User: The target is Proteophosphoglycan, from bacteria: MIDLSKVLKEAEAVNSESHDGYPPVEKWNPDHCGDIGLEIKSDGTWFYMNSPIGRERIVNLFSRILRKEEDGSYVLVTPVEKIFIDVEDVPFIATYVDIMDKGKSCNLKFHTNVGDTVIACEEYPIRVEIDRKTMEPKPYVLIRSNLEAKIYRSVFYELVDIAEDHNGKFGVWSGGCFFPFMDSKELNKI

The starting minibinder is: EEEEEESEAERILKKYFRKYGFTPYSLLEAMDEIIEENGEDDWFEAVFSLFEMLLLYIKFIRKQ

In silico complex, binder last:
Amino acid sequence: MIDLSKVLKEAEAVNSESHDGYPPVEKWNPDHCGDIGLEIKSDGTWFYMNSPIGRERIVNLFSRILRKEEDGSYVLVTPVEKIFIDVEDVPFIATYVDIMDKGKSCNLKFHTNVGDTVIACEEYPIRVEIDRKTMEPKPYVLIRSNLEAKIYRSVFYELVDIAEDHNGKFGVWSGGCFFPFMDSKELNKI
Amino acid sequence: EEEEEESEAERILKKYFRKYGFTPYSLLEAMDEIIEENGEDDWFEAVFSLFEMLLLYIKFIRKQ
């Protein structure tokens, strides 16, 4: 049985140093990690025991205690316990982008399915993988700590519409940085 | 010393178990209620109550 009073007291003591309204999950080193059948699918849907949770507020709240461990696994973590959550690809989806300004002065503000926002920059980079089978781009953006969001296909097409060549690379500017998607030579191949 | 002090999370979860049985539906309904009780200003307490409910649900299922 979890002692809620103890958890809240410890959380309050640590919460005084929380950043940006997120709990300081990086400071917690509880014992034991169980696997209870929590999963985040590649489309951002959360599942419990093979059933979709389908409750946006619950998902958003749990996302605030999500942590990626050094070995690449993911947990939901509190000061007293942590539990395993299986993440198929990355935990978040970037569902919307605000494109502000143009060219080298552009800022790309991404919004995730769990309520995060980030302006892509050197600290929060965009990266693109190319699927070797399909040759389709798989774009991602860093949201917080080491947690990434997959960029929706339609959102990525908006980025492609404003993309430009820079030193032989096809990509976009944000936060004073150029984020390449691919070699510009690859773009000319139809 | 307080051997059987029932948390708010446990009380609410048991209410839904009695109404709908030991199902994921009962868990999710109980979670919705505790979120309403805490309000958006106490999201920190809300998330820990959700975590507690999840662990309690697992304990109850294993007793089946």

Where do they meet?

Model: Binder helices 2 and 3 cover a hydrophobic patch that includes target I36, Y48, I58, L61, F62 and I65, with target R55 and R57 alongside. All structures and binding outcomes here are computed, not measured.

User: What does S49A+L54F+Y57W do to the binder?

Model: It is predicted to bind far worse than the start, with no reliable pose. Originally, binder L54 sits against target I36, L38 and Y48, binder Y57 meets target Y48, and binder S49 grazes target L4. Larger rings may crowd the area around target Y48, but no substitution is isolated.

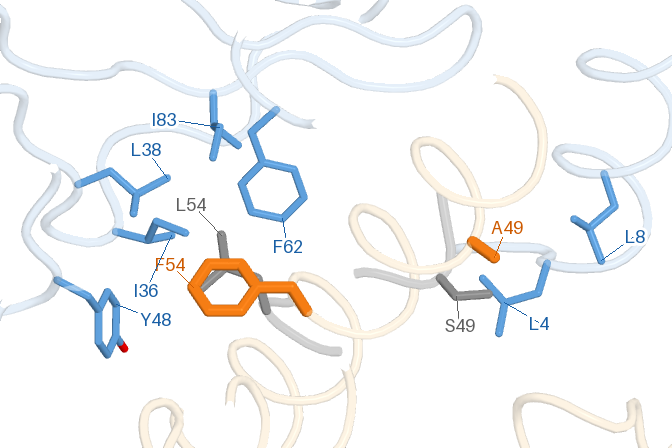
L54F and S49A near target L4, I36, L38 and Y48, with old side chains gray, new ones orange and target residues blue. Only one of the repeated predictions is pictured each time, with dashes for its possible hydrogen bonds; the discussion ignores those that don't recur across predictions.

User: And L28H, in helix 2?

Model: Predicted binding is worse. Histidine touches target I53 and R55 just as leucine does, and binder P24 picks up target S51, so the contacts do not explain the drop.

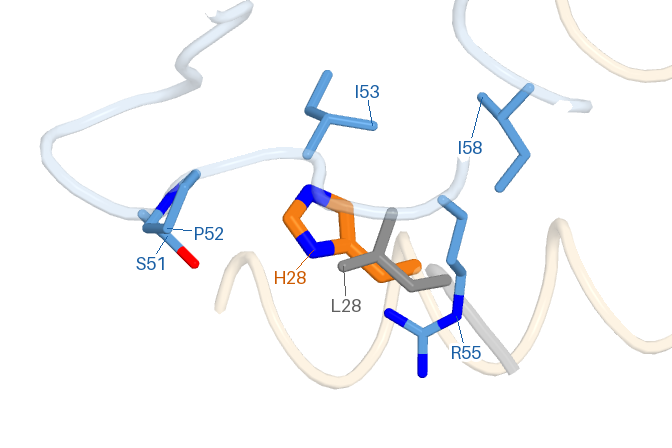
L28H beside target I53 and R55.

User: What about D32E?

Model: This design is predicted to bind better and becomes the running best. Aspartate forms a salt bridge with target R55, whereas glutamate bridges both R55 and R57 and rests against target I58. Its extra methylene probably supplies the reach.

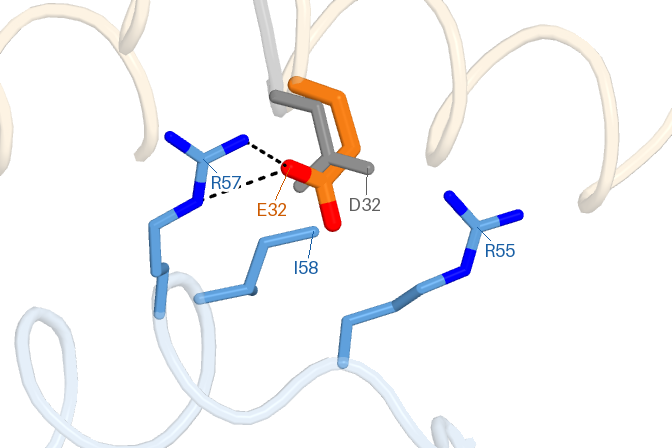
D32E with target R55, R57 and I58.

User: With E32 kept, how does L28I+L50A fare?

Model: It is expected to bind far worse. Binder I28 retains target I53 and R55, but shortening binder L50 gives up target I58 and L61, leaving only F62. Binder E32 and E36 also lose their bridges to target R57. A cavity in the hydrophobic contact is plausible, though L28I may contribute.

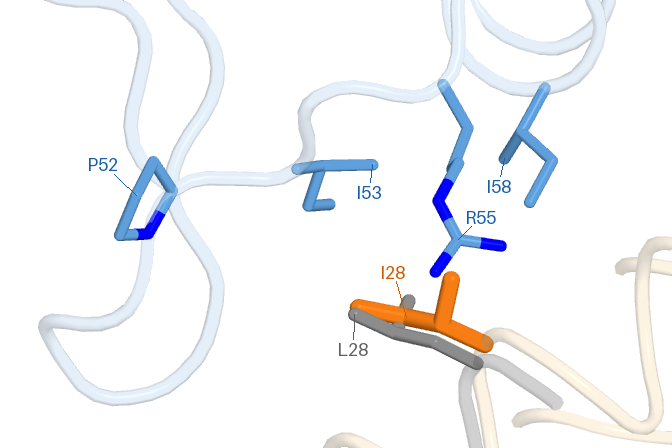
L28I beside target I53, R55 and I58.

User: What happens with M31K?

Model: The prediction is far worse binding, and no dependable pose emerges. Binder M31 lies against target I58 and F62, so lysine would presumably bury a charge among nonpolar side chains.

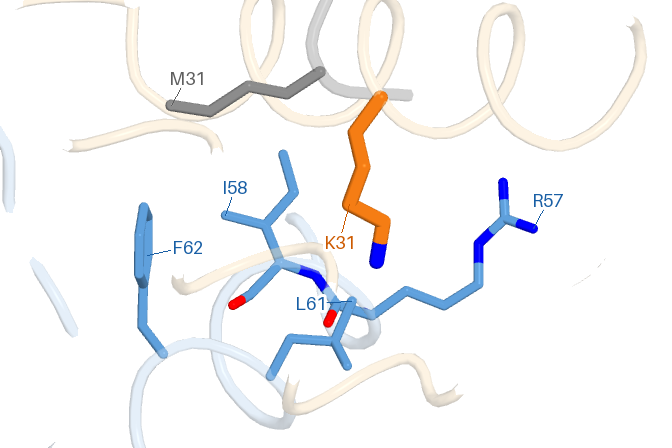
M31K laid onto the earlier pose, near target I58 and F62.

User: And F44D, in helix 3?

Model: It is predicted to bind far worse, without a convincing placement. Binder F44 leans on target N15 and P23. A short, charged aspartate probably cannot replace that nonpolar surface.

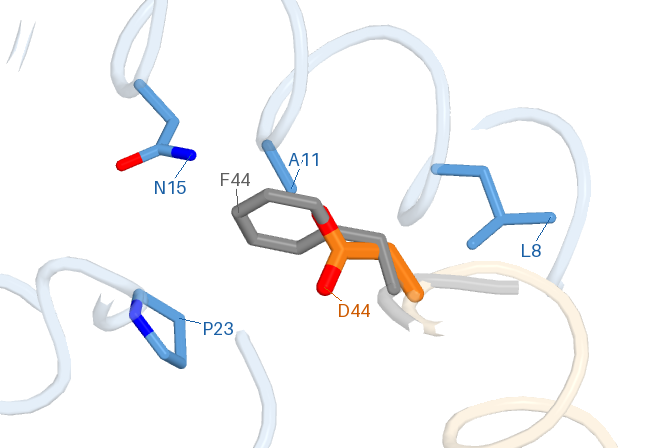
F44D laid onto the earlier pose, near target N15 and P23.

User: How about L28F+I58K?

Model: The pair is predicted to bind better and takes over as the running best. Binder F28 keeps target I53 and R55 and adds Y48 and I58. Binder K58 retains target I36 and gains a hydrogen bond to the backbone of target D35, combining a nonpolar stem with a polar tip. Either substitution could account for the gain.

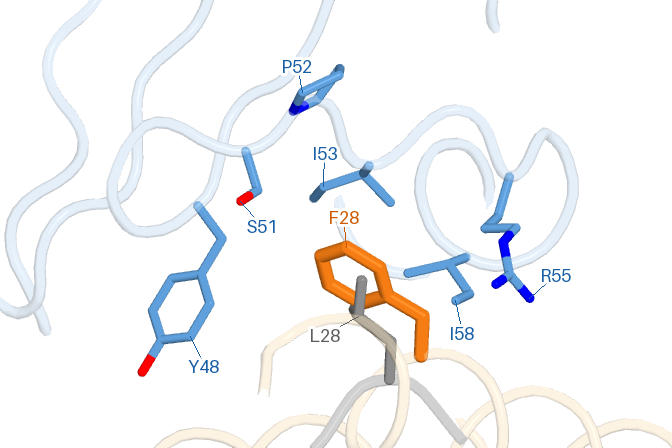
L28F among target Y48, I53, R55 and I58.

User: From there, what does F28Q+W43Y+F44Y do?

Model: Predicted binding is about the same, so the running best stands. Binder Q28 loses target Y48 but hydrogen-bonds to target R55 and the P52 backbone, perhaps compensating. Binder Y43 gives up target G21 and Y22 while holding P23, L61 and R64, and binder Y44 preserves the phenylalanine's contacts.

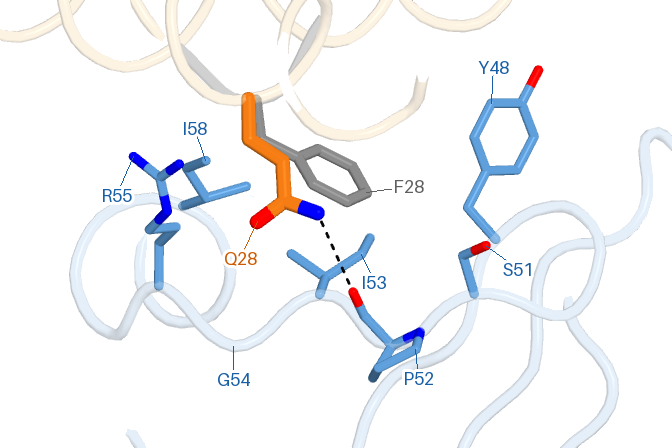
F28Q near target Y48, P52, I53 and R55.

User: And F48Q+F51L+I61K?

Model: This design is predicted to bind better and is the new running best. Binder F48 touches target V7, A11, W28, T78 and P79, while glutamine only brushes T78. Binder L51 keeps target I65, L76 and I83, exchanging T78 and E81 for F62. Binder position 61 touches target M49 either way. Smaller side chains may let helix 3 settle more comfortably, but the contacts single out no cause.

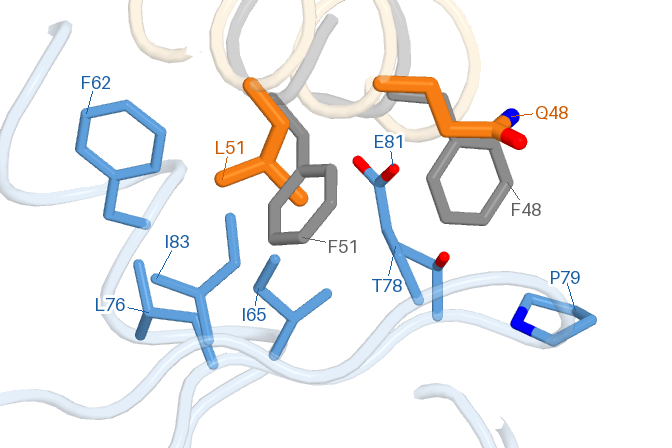
F51L and F48Q near target F62, I65, L76, T78 and I83.

User: Building on that, what about W43E+L54M?

Model: It is predicted to bind far worse. Binder E43 gains a salt bridge with target R64 but loses P23. Binder M54 keeps all the leucine's partners, although binder L51 loses target L76 and binder L55 loses target I36. The bridge may be a poor trade for tryptophan's broad ring, or methionine may disturb its neighbors.

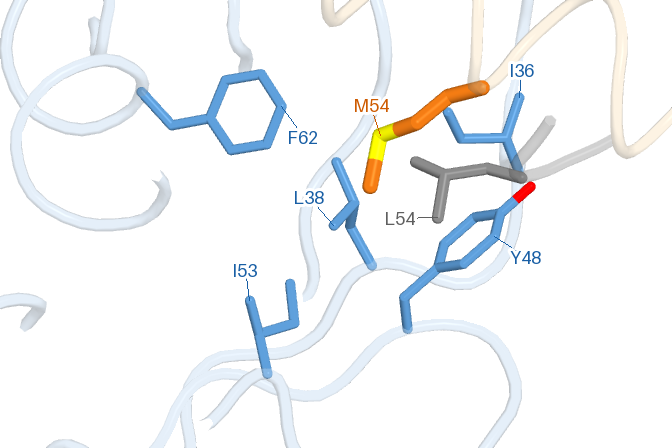
L54M among target I36, L38, Y48 and F62.

User: How does F44L+L55R fare?

Model: Its predicted binding is essentially unchanged, and it is not carried forward. Binder F44, which now meets target W28 and P79, keeps only P79 as leucine. Binder R55 trades nonpolar contact with target I36 and I83 for a salt bridge with target E81. Gains and losses may cancel.

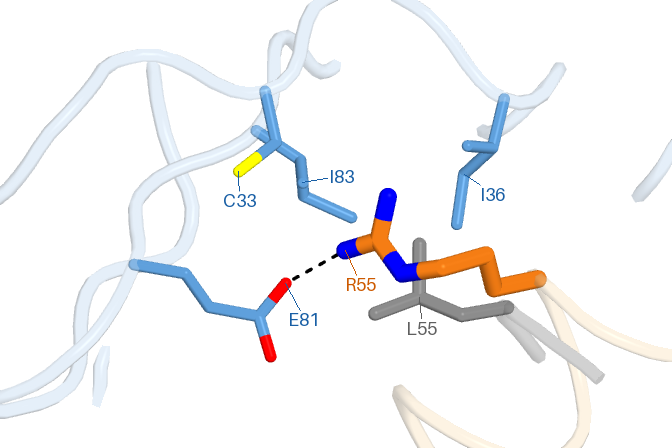
L55R near target I36, E81 and I83.

User: What does P24F+E36D do?

Model: The design is expected to bind far worse, in a different pose. Binder P24 sits by target S51, but phenylalanine lands on target I65, L76, V77, T78, E81 and I83, partly where binder L51 otherwise lies. Binder D36 has no lasting contact, so the glutamate's bridge to target R57 is gone.

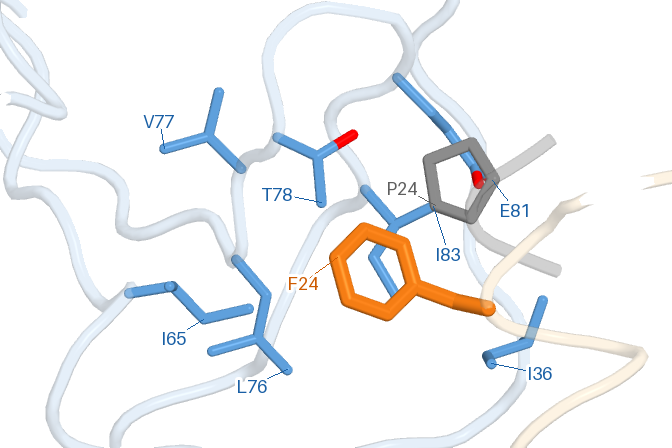
P24F near target I65, L76, T78 and I83, with the old binder laid onto the new pose.

User: And L27V+E36D?

Model: It is predicted to bind about as well as the running best, which stays. Binder V27 no longer reaches target Y48, while binder D36 maintains the bridge to target R57. Aspartate therefore seems acceptable here, pointing to P24F as the source of the previous design's shift.

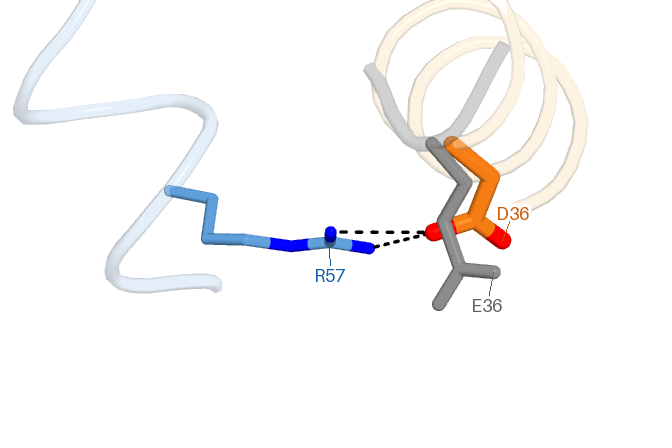
E36D beside target R57.

User: What about P24F+Y25E+L50M?

Model: Predicted binding is far worse, and the pose changes. Binder F24 again occupies the patch around target I65 and L76. Binder position 25 moves from grazing target R55 to touching target I36, and binder M50 loses the leucine's hold on target I58 and F62. These changes may simply follow the rearrangement.

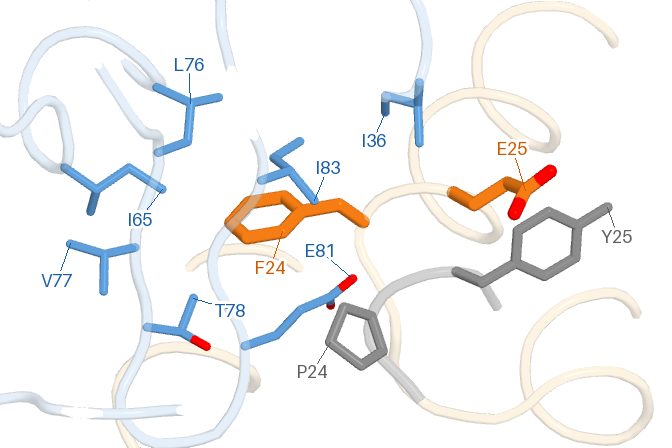
P24F and Y25E near target I36, I65, L76 and I83, with the old binder laid onto the new pose.

User: And E32D+W43E+K58P?

Model: This one is predicted to bind far worse, with no trustworthy pose. It shortens the binder acid bridging target R55 and R57, removes the ring against target P23, L61 and R64, and replaces the lysine bonded to target D35. Proline may also distort helix 3. Their separate effects are unknown.

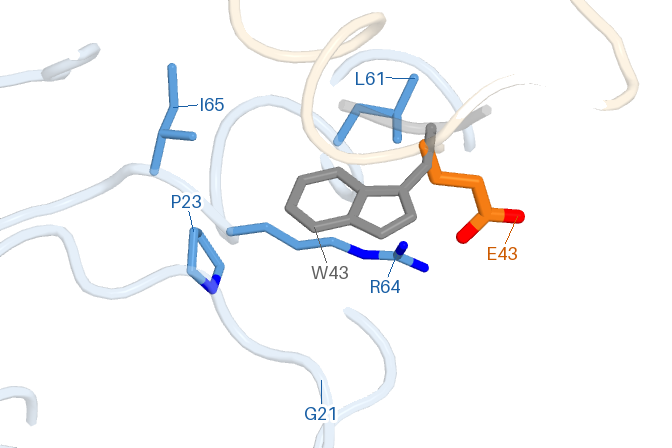
W43E laid onto the earlier pose, near target P23, L61 and R64.

User: How does P24F+L54M do?

Model: It is expected to bind far worse, again in an altered pose. Binder F24 takes the same patch around target L76, while binder position 54 leaves target I36, L38, Y48 and F62 for T78. All three P24F designs rearrange, suggesting that the new ring favors a competing arrangement.

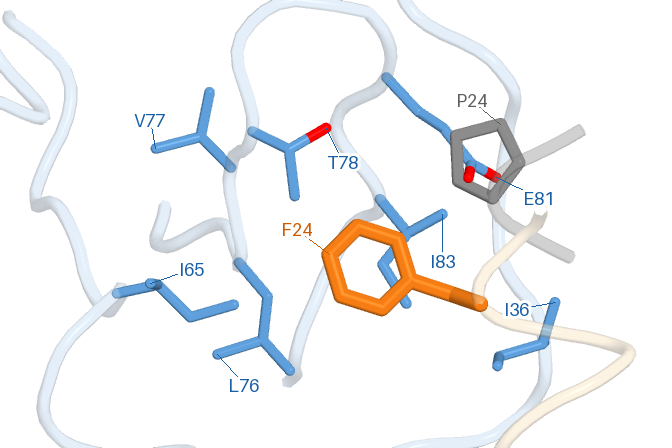
P24F near target I65, L76, T78 and I83, with the old binder laid onto the new pose.

User: What about E32I+L51E+K58R?

Model: The prediction is far worse binding, with no credible placement. Isoleucine at binder position 32 cannot form salt bridges with target R55 and R57, and glutamate at 51 would put a charge against target F62, I65, L76 and I83. Either could be costly. The effect of arginine replacing the lysine beside target D35 cannot be separated.

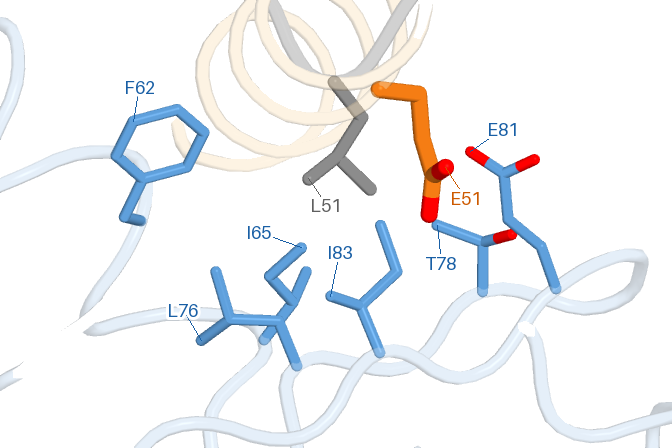
L51E laid onto the earlier pose, near target F62, I65, L76 and I83.

User: Which design is best overall?

Model: The one carrying L28F+D32E+F48Q+F51L+I58K+I61K, which is predicted to bind far better than the start, with a confidently modelled interface.

Its sequence is: EEEEEESEAERILKKYFRKYGFTPYSLFEAMEEIIEENGEDDWFEAVQSLLEMLLLYKKFKRKQ

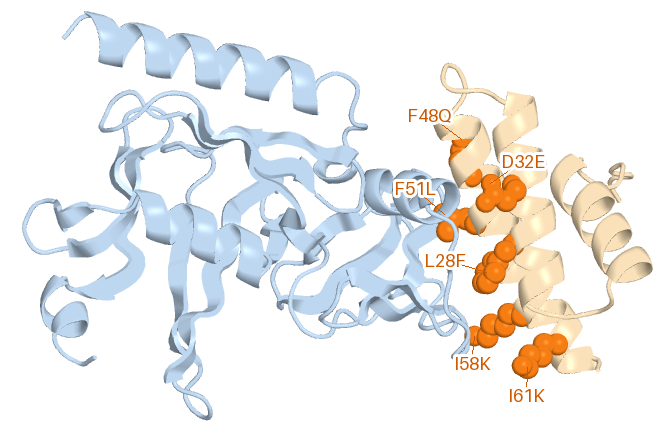
The final complex, with the target pale blue, the binder pale orange and side chains that differ from the start as orange spheres.

User: So what does this target want from a binder?

Model: The predictions favor a nonpolar center with charges around it. Binder M31, I35, V47, L50, L51 and L54 cover the patch formed by target I36, L38, Y48, I58, L61, F62, I65 and L76. Binder E29, E32 and E36 pair with target R55 and R57, and glutamate beats aspartate at 32, while either appears acceptable at 36.

Toward the edges, the favored design has binder F28 against target Y48 and I53, and binder K58 reaching the target D35 backbone, although glutamine at 28 is tolerated in one combination. Binder position 43 appears to suit an aromatic ring, and 44 accepts phenylalanine, tyrosine or leucine. Position 48 needs no large ring, at least alongside L51 and K61.

The predictions argue against lysine at binder position 31, aspartate at 44, histidine at 28 and phenylalanine at 24. Replacing binder L50 or L54, or putting glutamate at 43 or 51, also looks unfavorable, though that evidence comes only from combined substitutions.